# Nanobody variants against the ribonuclease P protein component

The target was the protein component of ribonuclease P from Eubacteriales, part of the enzyme that matures the 5′ ends of transfer RNAs. The site spanned several β-strands and the neighbouring helices and loops, offering hydrophobic side chains, basic residues and accessible backbone groups.

Target sequence: MSEFITLKDNRDFSRLYRRGKSFVSPVLVTYVIKNKSDNLRFGITTGKKVGKAVKRTRARRVIRAAYYQLYNDLKPGYDFVFVARSKTPFVKSQKVYDAMKNHLESAGVLKK

Starting nanobody: QVQLQESGGGLVQPGGSLRLSCAASGFTYEDYHDSWVRQAPGEGREWVSFIIIFLGIIYYADSVKGRFTIARDNVKNTLYLLMDSLKSDDTAVYYCAKRVLTSTGDPPIYWGQGTQVTVSS

The predicted pose of the binder on its target:
């Protein structure tokens, strides 16, 4: 089984945007919602304001890396959508990690 | 004080078109979702479309995709819904809603009063 489950359906992204708790910082937006399983699932959005393909690829990569580093600290049973902002591909990856960690702490989804 | 006012509703024949507007006053937030939500008689609310301009994200419900277009005039602080090829199933009260994002995840949501759209057979 894969350890990292991704959101596949536009309906899953829409549910996060409509009903999820949302957290904003200059380099990341995080949406979080409780799901009905014990699984952790995530999606990444790199909207048109992020830029061209190279910048969108970097934004996606730094977000994914941050999520993977935090994965084992997460409580089970949540869906996430992480959205890149225009600054995301231009900052050091540590800034994205710090923003994500702060958002997940505020959402109450980190173990401890 | 935040006020949202919808306009542009009315009675149209099937296949017709309407443009809904949502004018905002007292709304000064920059990080927010702009939405059109409709409610038909005896039904729950349905998110028709939303735009998250600061992220560059637009969504349409499957029931309206290809027929409706959401747009914003940032200078006038006005949200629009351009509705084409209207069907009787589109009959509903249409609301605009603005959901503000914060760093703490406890966002206020503001609703307009609604505008009636009736597509008569």
């Amino acid at each position: 089984m894969s350890e990292f489950i991704t959101l596949k359906d536009n309906r899953d992204f829409s549910r996060l945007y409509r009903r999820g708790k949302s957290f904003v910082s200059p380099v990341l937006v995080t949406y979080v919602i409780k799901n009905k399983s014990d699984n952790l699932r995530f999606g990444i959005t790199t909207g048109k304001k992020v830029g061209k393909a190279v910048k969108r690829t970097r934004a996606r990569r730094v977000i994914r890396a941050a999520y993977y580093q935090l994965y084992n600290d997460l409580k089970p049973g949540y869906d996430f959508v992480f959205v890149a902002r225009s600054k995301t591909p231009f900052v050091k990856s540590q800034k994205v990690y710090d923003a994500m960690k702060n958002h997940l702490e505020s959402a109450g989804v980190l173990k401890k | 004080q935040v006020q949202l006012q919808e306009s542009g509703g009315g009675l149209v024949q099937p296949g017709g078109s309407l443009r809904l507007s949502c004018a905002a006053s007292g709304f000064t937030y920059e990080d927010y979702h702009d939405s059109w939500v409709r409610q038909a008689p005896g039904e729950g609310r349905e998110w028709v479309s939303f735009i998250i301009i600061f992220l560059g994200i637009i969504y349409y419900a499957d029931s309206v995709k290809g027929r409706f277009t959401i747009a914003r005039d940032n200078v006038k602080n006005t949200l629009y819904l351009l509705m084409d090829s209207l069907k009787s199933d589109d009959t509903a009260v249409y609301y605009c809603a603005k959901r503000v994002l914060t760093s703490t995840g406890d966002p206020p949501i503001y609703w307009g009063q609604g505008t009636q759209v009736t597509v008569s057979s």

All structures and binding outcomes were computed from models of the complex, and none was measured. Residues are numbered sequentially along each chain, without an antibody numbering scheme.

In the starting model, the binder's H33 (CDR1), W47 (framework), F50 and Y59 (CDR2) met the target helix bearing S14, Y17 and R18. CDR2 residues F54, L55 and I57 covered a patch around target V29 and V83, while CDR3 ran along target G20 to V24. Each round modified the working design, meaning the best variant up to that point.

## 1. I53D

Following I53D, the complex was predicted to be about as stable as before. In CDR2, the isoleucine had only grazed target K49, whereas the aspartate formed a salt bridge and a backbone hydrogen bond with it. The cost of removing water from the charges may have offset their attraction. The starting sequence remained the working design.

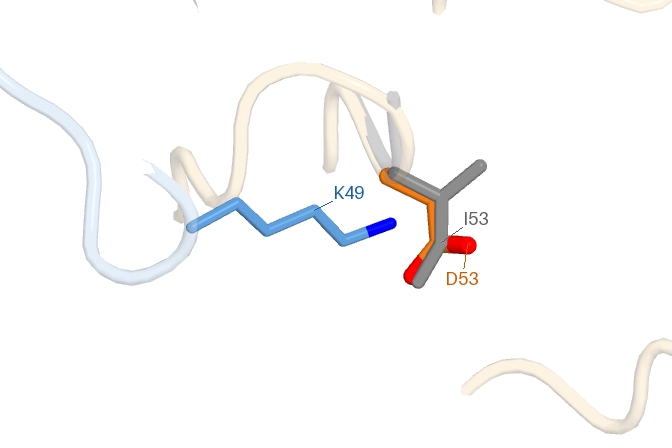
I53D beside target K49, with the old side chain in gray, the new one in orange and the target in blue. In every panel, a dashed line is a polar contact in that particular model; the text follows the consensus of the predictions, so the two can differ.

## 2. T104G

With T104G, the target was expected to be bound about as well as by the working design. This CDR3 position exchanged a marginal contact with target F23 for a hydrogen bond between its own backbone and that of target S22. Binder Y60, R99 and T102 also gained contacts, but these additions brought no clear advantage, and the mutation was not kept.

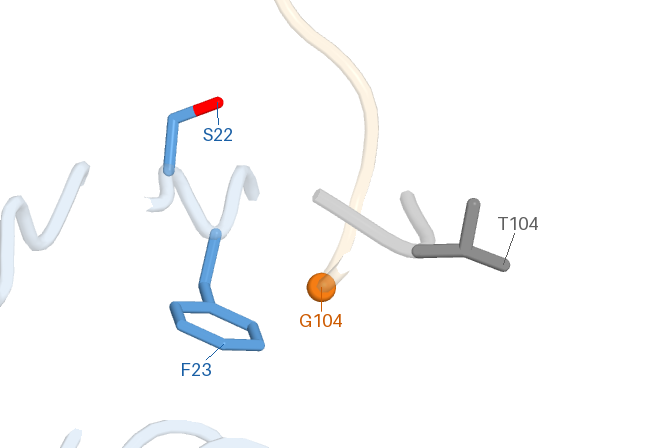
T104G near target S22 and F23, with the old binder superimposed on the new pose.

## 3. I53E+P107N

Introducing I53E+P107N raised predicted binding. E53, like the isoleucine, scarcely reached target K49. In CDR3, P107 had only brushed target S22, whereas N107 hydrogen-bonded to both its backbone and its side chain. Asparagine supplies hydrogen-bond donors that proline lacks, which offers a plausible explanation, although neither mutation was tested alone. Both entered the working design.

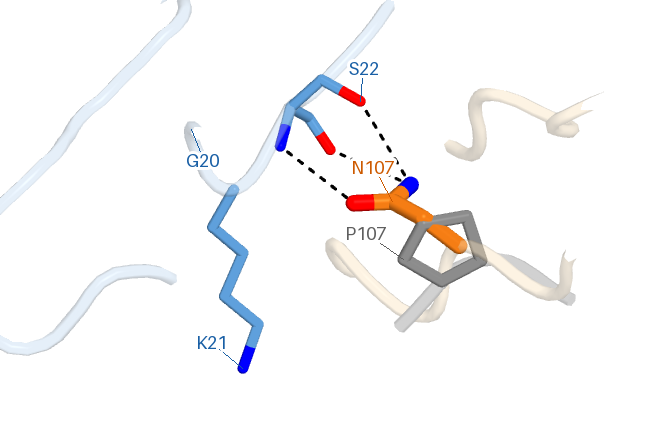
P107N alongside target G20, K21 and S22.

## 4. T102N

The T102N variant appeared, in the model, to bind about as strongly as the working design. Both residues made the same backbone hydrogen bond from CDR3 to target V24, an interaction that needs no particular side chain. Elsewhere, binder F50 and G105 gained contacts, while D31 lost its salt bridge to target R85 and H33 parted from target Y31. Threonine was retained.

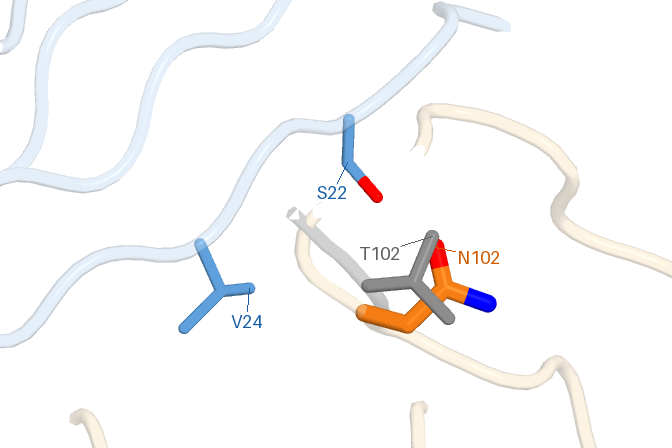
T102N next to target S22 and V24.

## 5. F54D

F54D was a predicted loss for binding. The CDR2 phenylalanine had rested against target V24, V29 and R85; the aspartate instead formed salt bridges with target K49 and R85. Binder L101 also lost its packing against target S22. Charge pairing apparently could not replace a ring covering the valines, and F54 stayed.

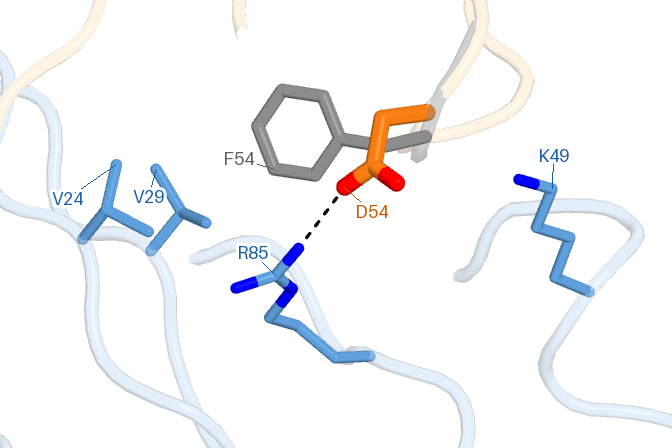
F54D among target V24, V29, K49 and R85.

## 6. I52L+S103R

Following I52L+S103R, the modelled complex was less stable. Leucine at CDR2 position 52 lay against target Y17 as isoleucine had, and arginine at CDR3 position 103 remained, like serine, at the fringe of target F23 and V24. The contacts did not explain the decline or show which mutation caused it. The pair was discarded.

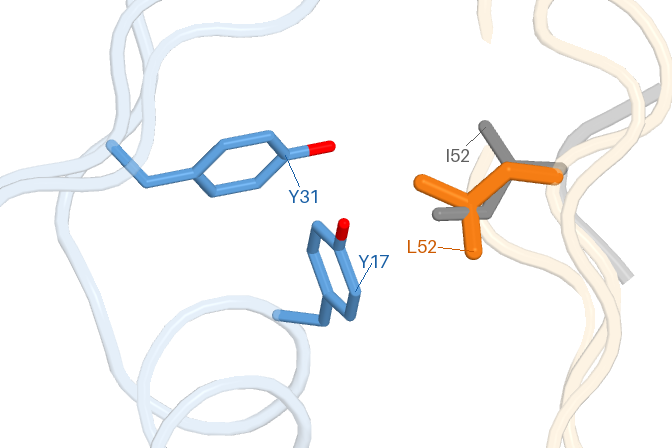
I52L near target Y17 and Y31.

## 7. L55Y+G105L

After L55Y+G105L, the target was predicted to be bound far less well than by the working design. In CDR2, tyrosine kept the leucine's contact with target V29 but exchanged V83 for R85. In CDR3, G105 had skimmed target K21, S22 and F23, whereas L105 grazed only K21.

Despite some new contacts elsewhere, binder D31 lost its salt bridge, and I52 and L101 lost packing against target Y17 and S22, respectively. The larger tyrosine may have fitted the valine patch poorly, but its effect could not be separated from that of G105L. Neither was kept.

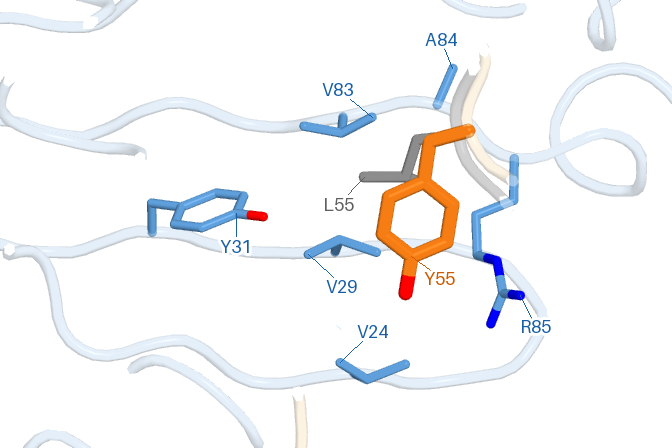
L55Y with target V24, V29, Y31, V83, A84 and R85.

## 8. L101R

Introducing L101R sharply lowered predicted binding. The CDR3 leucine had packed against target S22 and V24. Arginine kept the S22 contact and added hydrogen bonds to it and to the backbone of target Y17 and G20, but no longer covered V24. Lost hydrophobic packing, together with a positive charge placed against a basic protein, probably outweighed those bonds. Leucine was retained.

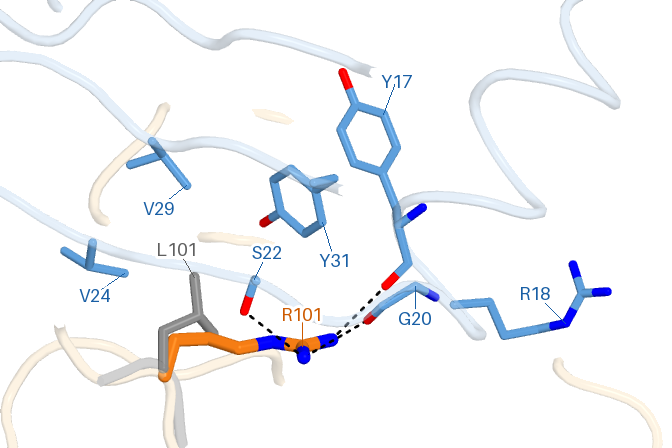
L101R amid target residues including Y17, G20, S22 and V24.

## 9. G105A

The G105A variant was computed to bind less strongly than the working design. The added methyl group turned glycine's glancing contacts into packing against target K21, and binder G56 gained a backbone hydrogen bond to target K48. These gains left the poorer outcome unexplained, and the mutation was dropped.

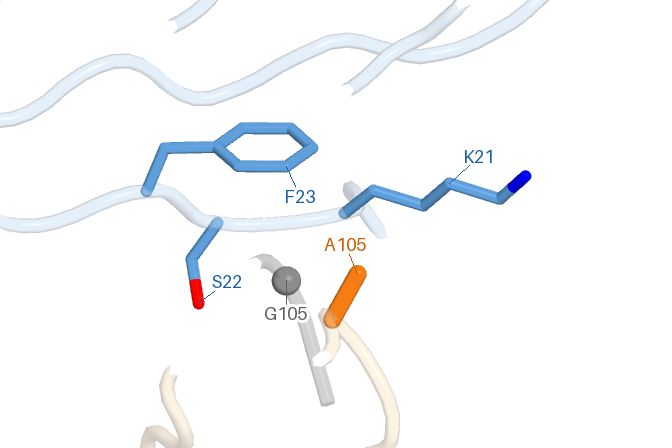
G105A beside target K21, S22 and F23.

## 10. I57P

I57P was predicted to be roughly neutral for binding. The CDR2 isoleucine had contacted target Y17, T45 and V83, whereas proline made no persistent contact. Its binder neighbours changed partners, F54 from target R85 to V83 and L55 from target V29 to Y17, while H33 lost its packing on Y17. The neighbours may thus have covered part of the vacated surface. The working design kept I57.

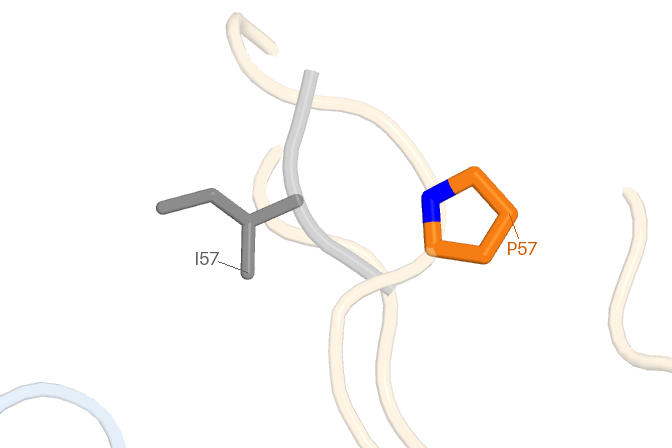
I57P, with the old binder superimposed on the new pose and no target residue near enough to draw.

## 11. L55H+R99G

Following L55H+R99G, the complex was predicted to be far less stable. Histidine preserved the leucine's contacts with target V29 and V83, but glycine in CDR3 abolished the hydrogen bonds from R99 to the backbone of target Y17 and G20. Binder F54 also lost contact with target R85. Either the missing arginine or a more polar ring on the valines could have been responsible, and both mutations were set aside.

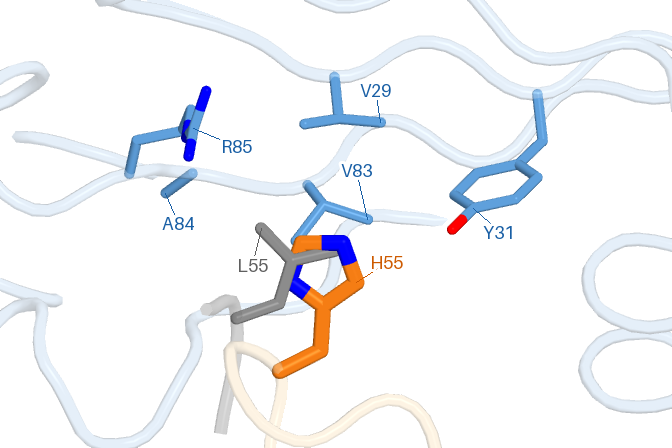
L55H with target V29, Y31, V83, A84 and R85.

## 12. G105Y

With G105Y, the target was expected to be bound less well than by the working design. Tyrosine leaned on target K21, which glycine had hardly reached, and binder F50, G56 and Y60 gained contacts. However, the D31 salt bridge disappeared, as did the hydrogen bonds from binder T102 and N107 to the target backbone. Those losses may have outweighed the gains, and glycine stayed.

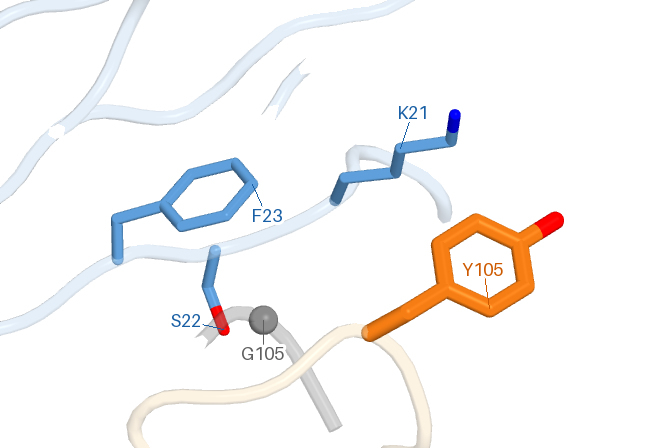
G105Y next to target K21, S22 and F23.

## 13. G105W

Introducing G105W left predicted binding essentially intact. The indole packed against both K21 and F23 of the target, and binder Y59 reached target Y17, while R99 and N107 lost hydrogen bonds to the backbone of target G20 and S22, respectively. Broader packing perhaps repaid the disturbance, which argued against a simple size limit at this position. The mutation was not adopted.

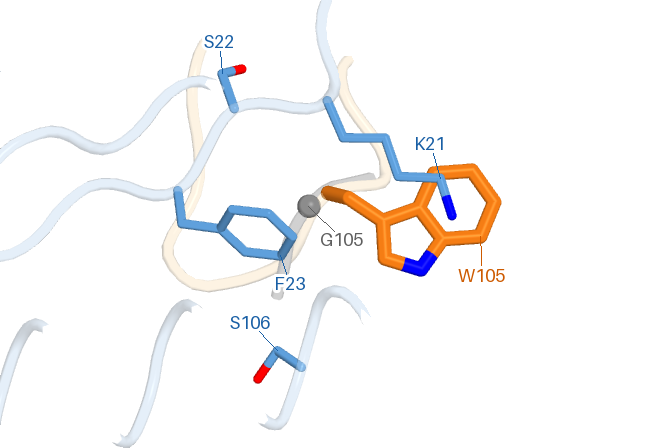
G105W with target residues including K21, S22 and F23.

## 14. S103I

In the prediction, the S103I variant seemed to bind less strongly than the working design. Isoleucine, like serine, made only slight contact with target F23 and V24, so the added hydrophobic surface bought no packing. The contacts gave no clear reason for the decline, and serine was retained.

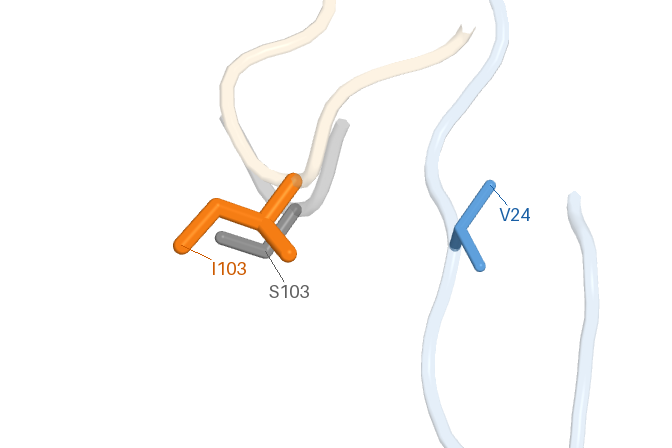
S103I near target V24.

## 15. N107H

N107H was a loss for computed binding. Histidine preserved the asparagine's hydrogen bonds to target S22 and also packed against K21 and S22. Elsewhere, however, the binder lost the D31 salt bridge, the packing of L101 on target S22 and the backbone bond from T102 to target V24. The bulkier ring may have been accommodated at the expense of the surrounding interface. N107 stayed.

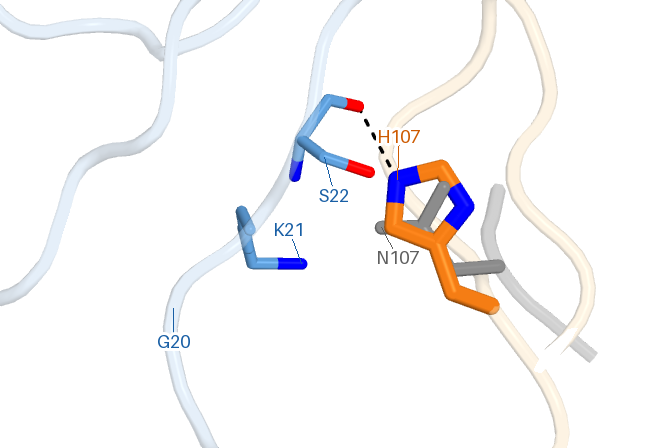
N107H alongside target G20, K21 and S22.

## 16. G105P

Following G105P, the modelled complex was less stable. Proline pressed against target K21 more closely than glycine had, but the D31 salt bridge and the bonds from binder T102 and N107 to the target backbone were lost. The new packing was apparently too little to offset a disturbed CDR3, and the working design was unchanged.

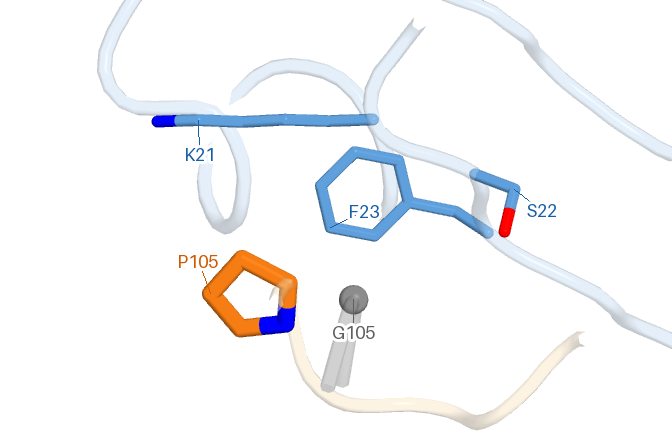
G105P beside target K21, S22 and F23.

## 17. D31Y

After D31Y, the target was predicted to be bound better than by the working design. In CDR1, the aspartate's salt bridge with target R85 gave way to tyrosine packing against both R85 and V24, and binder G56 gained a backbone hydrogen bond to target K48. An aromatic ring can lie along an arginine while shielding a valine, which probably suited this surface better than a charge pair. D31Y was carried forward.

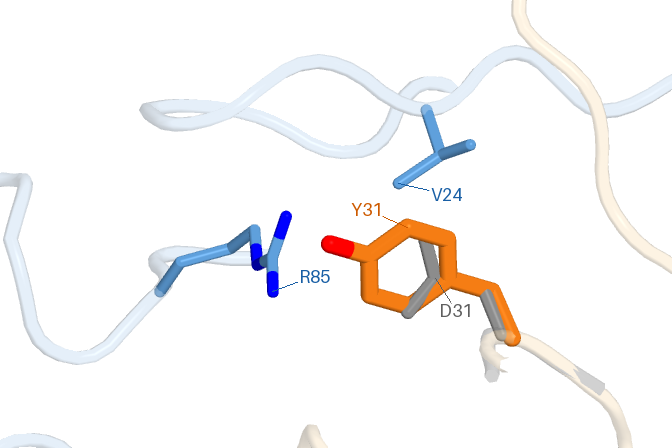
D31Y with target V24 and R85.

## 18. H33W

Introducing H33W left predicted binding about the same. The CDR1 histidine had packed against target Y17 and Y31, hydrogen-bonding to the backbone of the former and the side chain of the latter. Tryptophan kept only the backbone bond and packed against target R18 instead, while binder G56 lost its bond to target K48. The exchange appeared to balance out and was not kept.

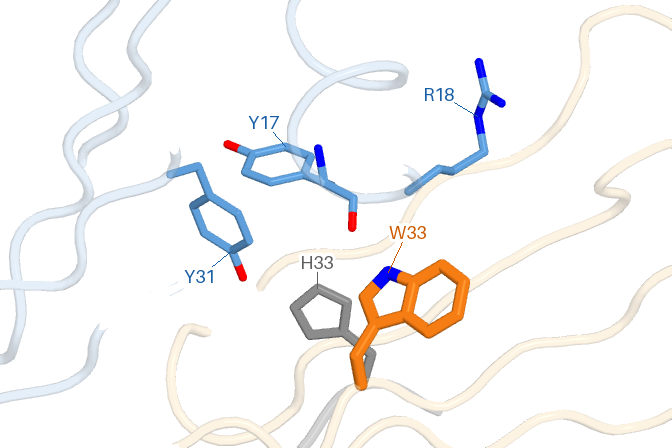
H33W among target Y17, R18 and Y31.

## 19. H33M

The H33M variant was predicted to bind more strongly than the working design. Methionine gave up the histidine's hydrogen bonds and its contact with target Y31, but packed against both Y17 and R18, and binder F50 extended to target S14. A flexible, nonpolar chain may have followed the helix surface more closely than either ring. H33M was adopted.

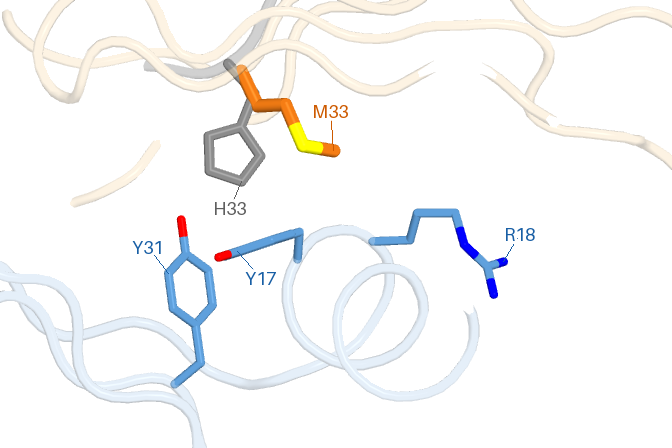
H33M among target Y17, R18 and Y31.

## The final design and the preferences of the target

The best design overall was D31Y+H33M+I53E+P107N. It was predicted to bind far better than the starting nanobody, and its interface was modelled with confidence.

Final nanobody: QVQLQESGGGLVQPGGSLRLSCAASGFTYEYYMDSWVRQAPGEGREWVSFIIEFLGIIYYADSVKGRFTIARDNVKNTLYLLMDSLKSDDTAVYYCAKRVLTSTGDNPIYWGQGTQVTVSS

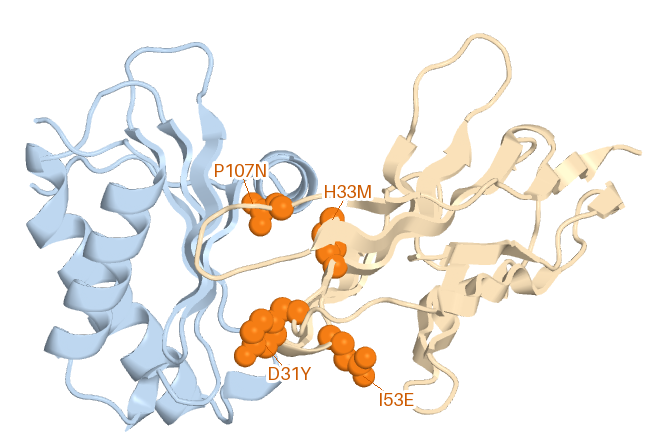
The final complex, with the target in pale blue, the binder in pale orange and side chains that differ from the start as orange spheres.

The predictions favored nonpolar packing, despite the target's many basic residues. The surface formed by target V24, V29, V83 and R85 was best served by aromatic rings at binder positions 31 and 54 and leucines at 55 and 101. The target helix around Y17 and R18 favored methionine at binder position 33, supported by W47, F50, I52 and Y59. Polar contacts lay mainly in CDR3, where R99, the backbone of residue 102 and a compact asparagine at 107 hydrogen-bonded to the target backbone.

Binder positions 53, 57, 102 and 104 tolerated the single mutations tried, whereas no replacement improved on S103 or G105. Above all, the predictions argued against placing charged residues at binder positions 54 and 101, where new salt bridges or hydrogen bonds did not make up for lost packing, and against the paired changes that altered L55 together with R99 or G105.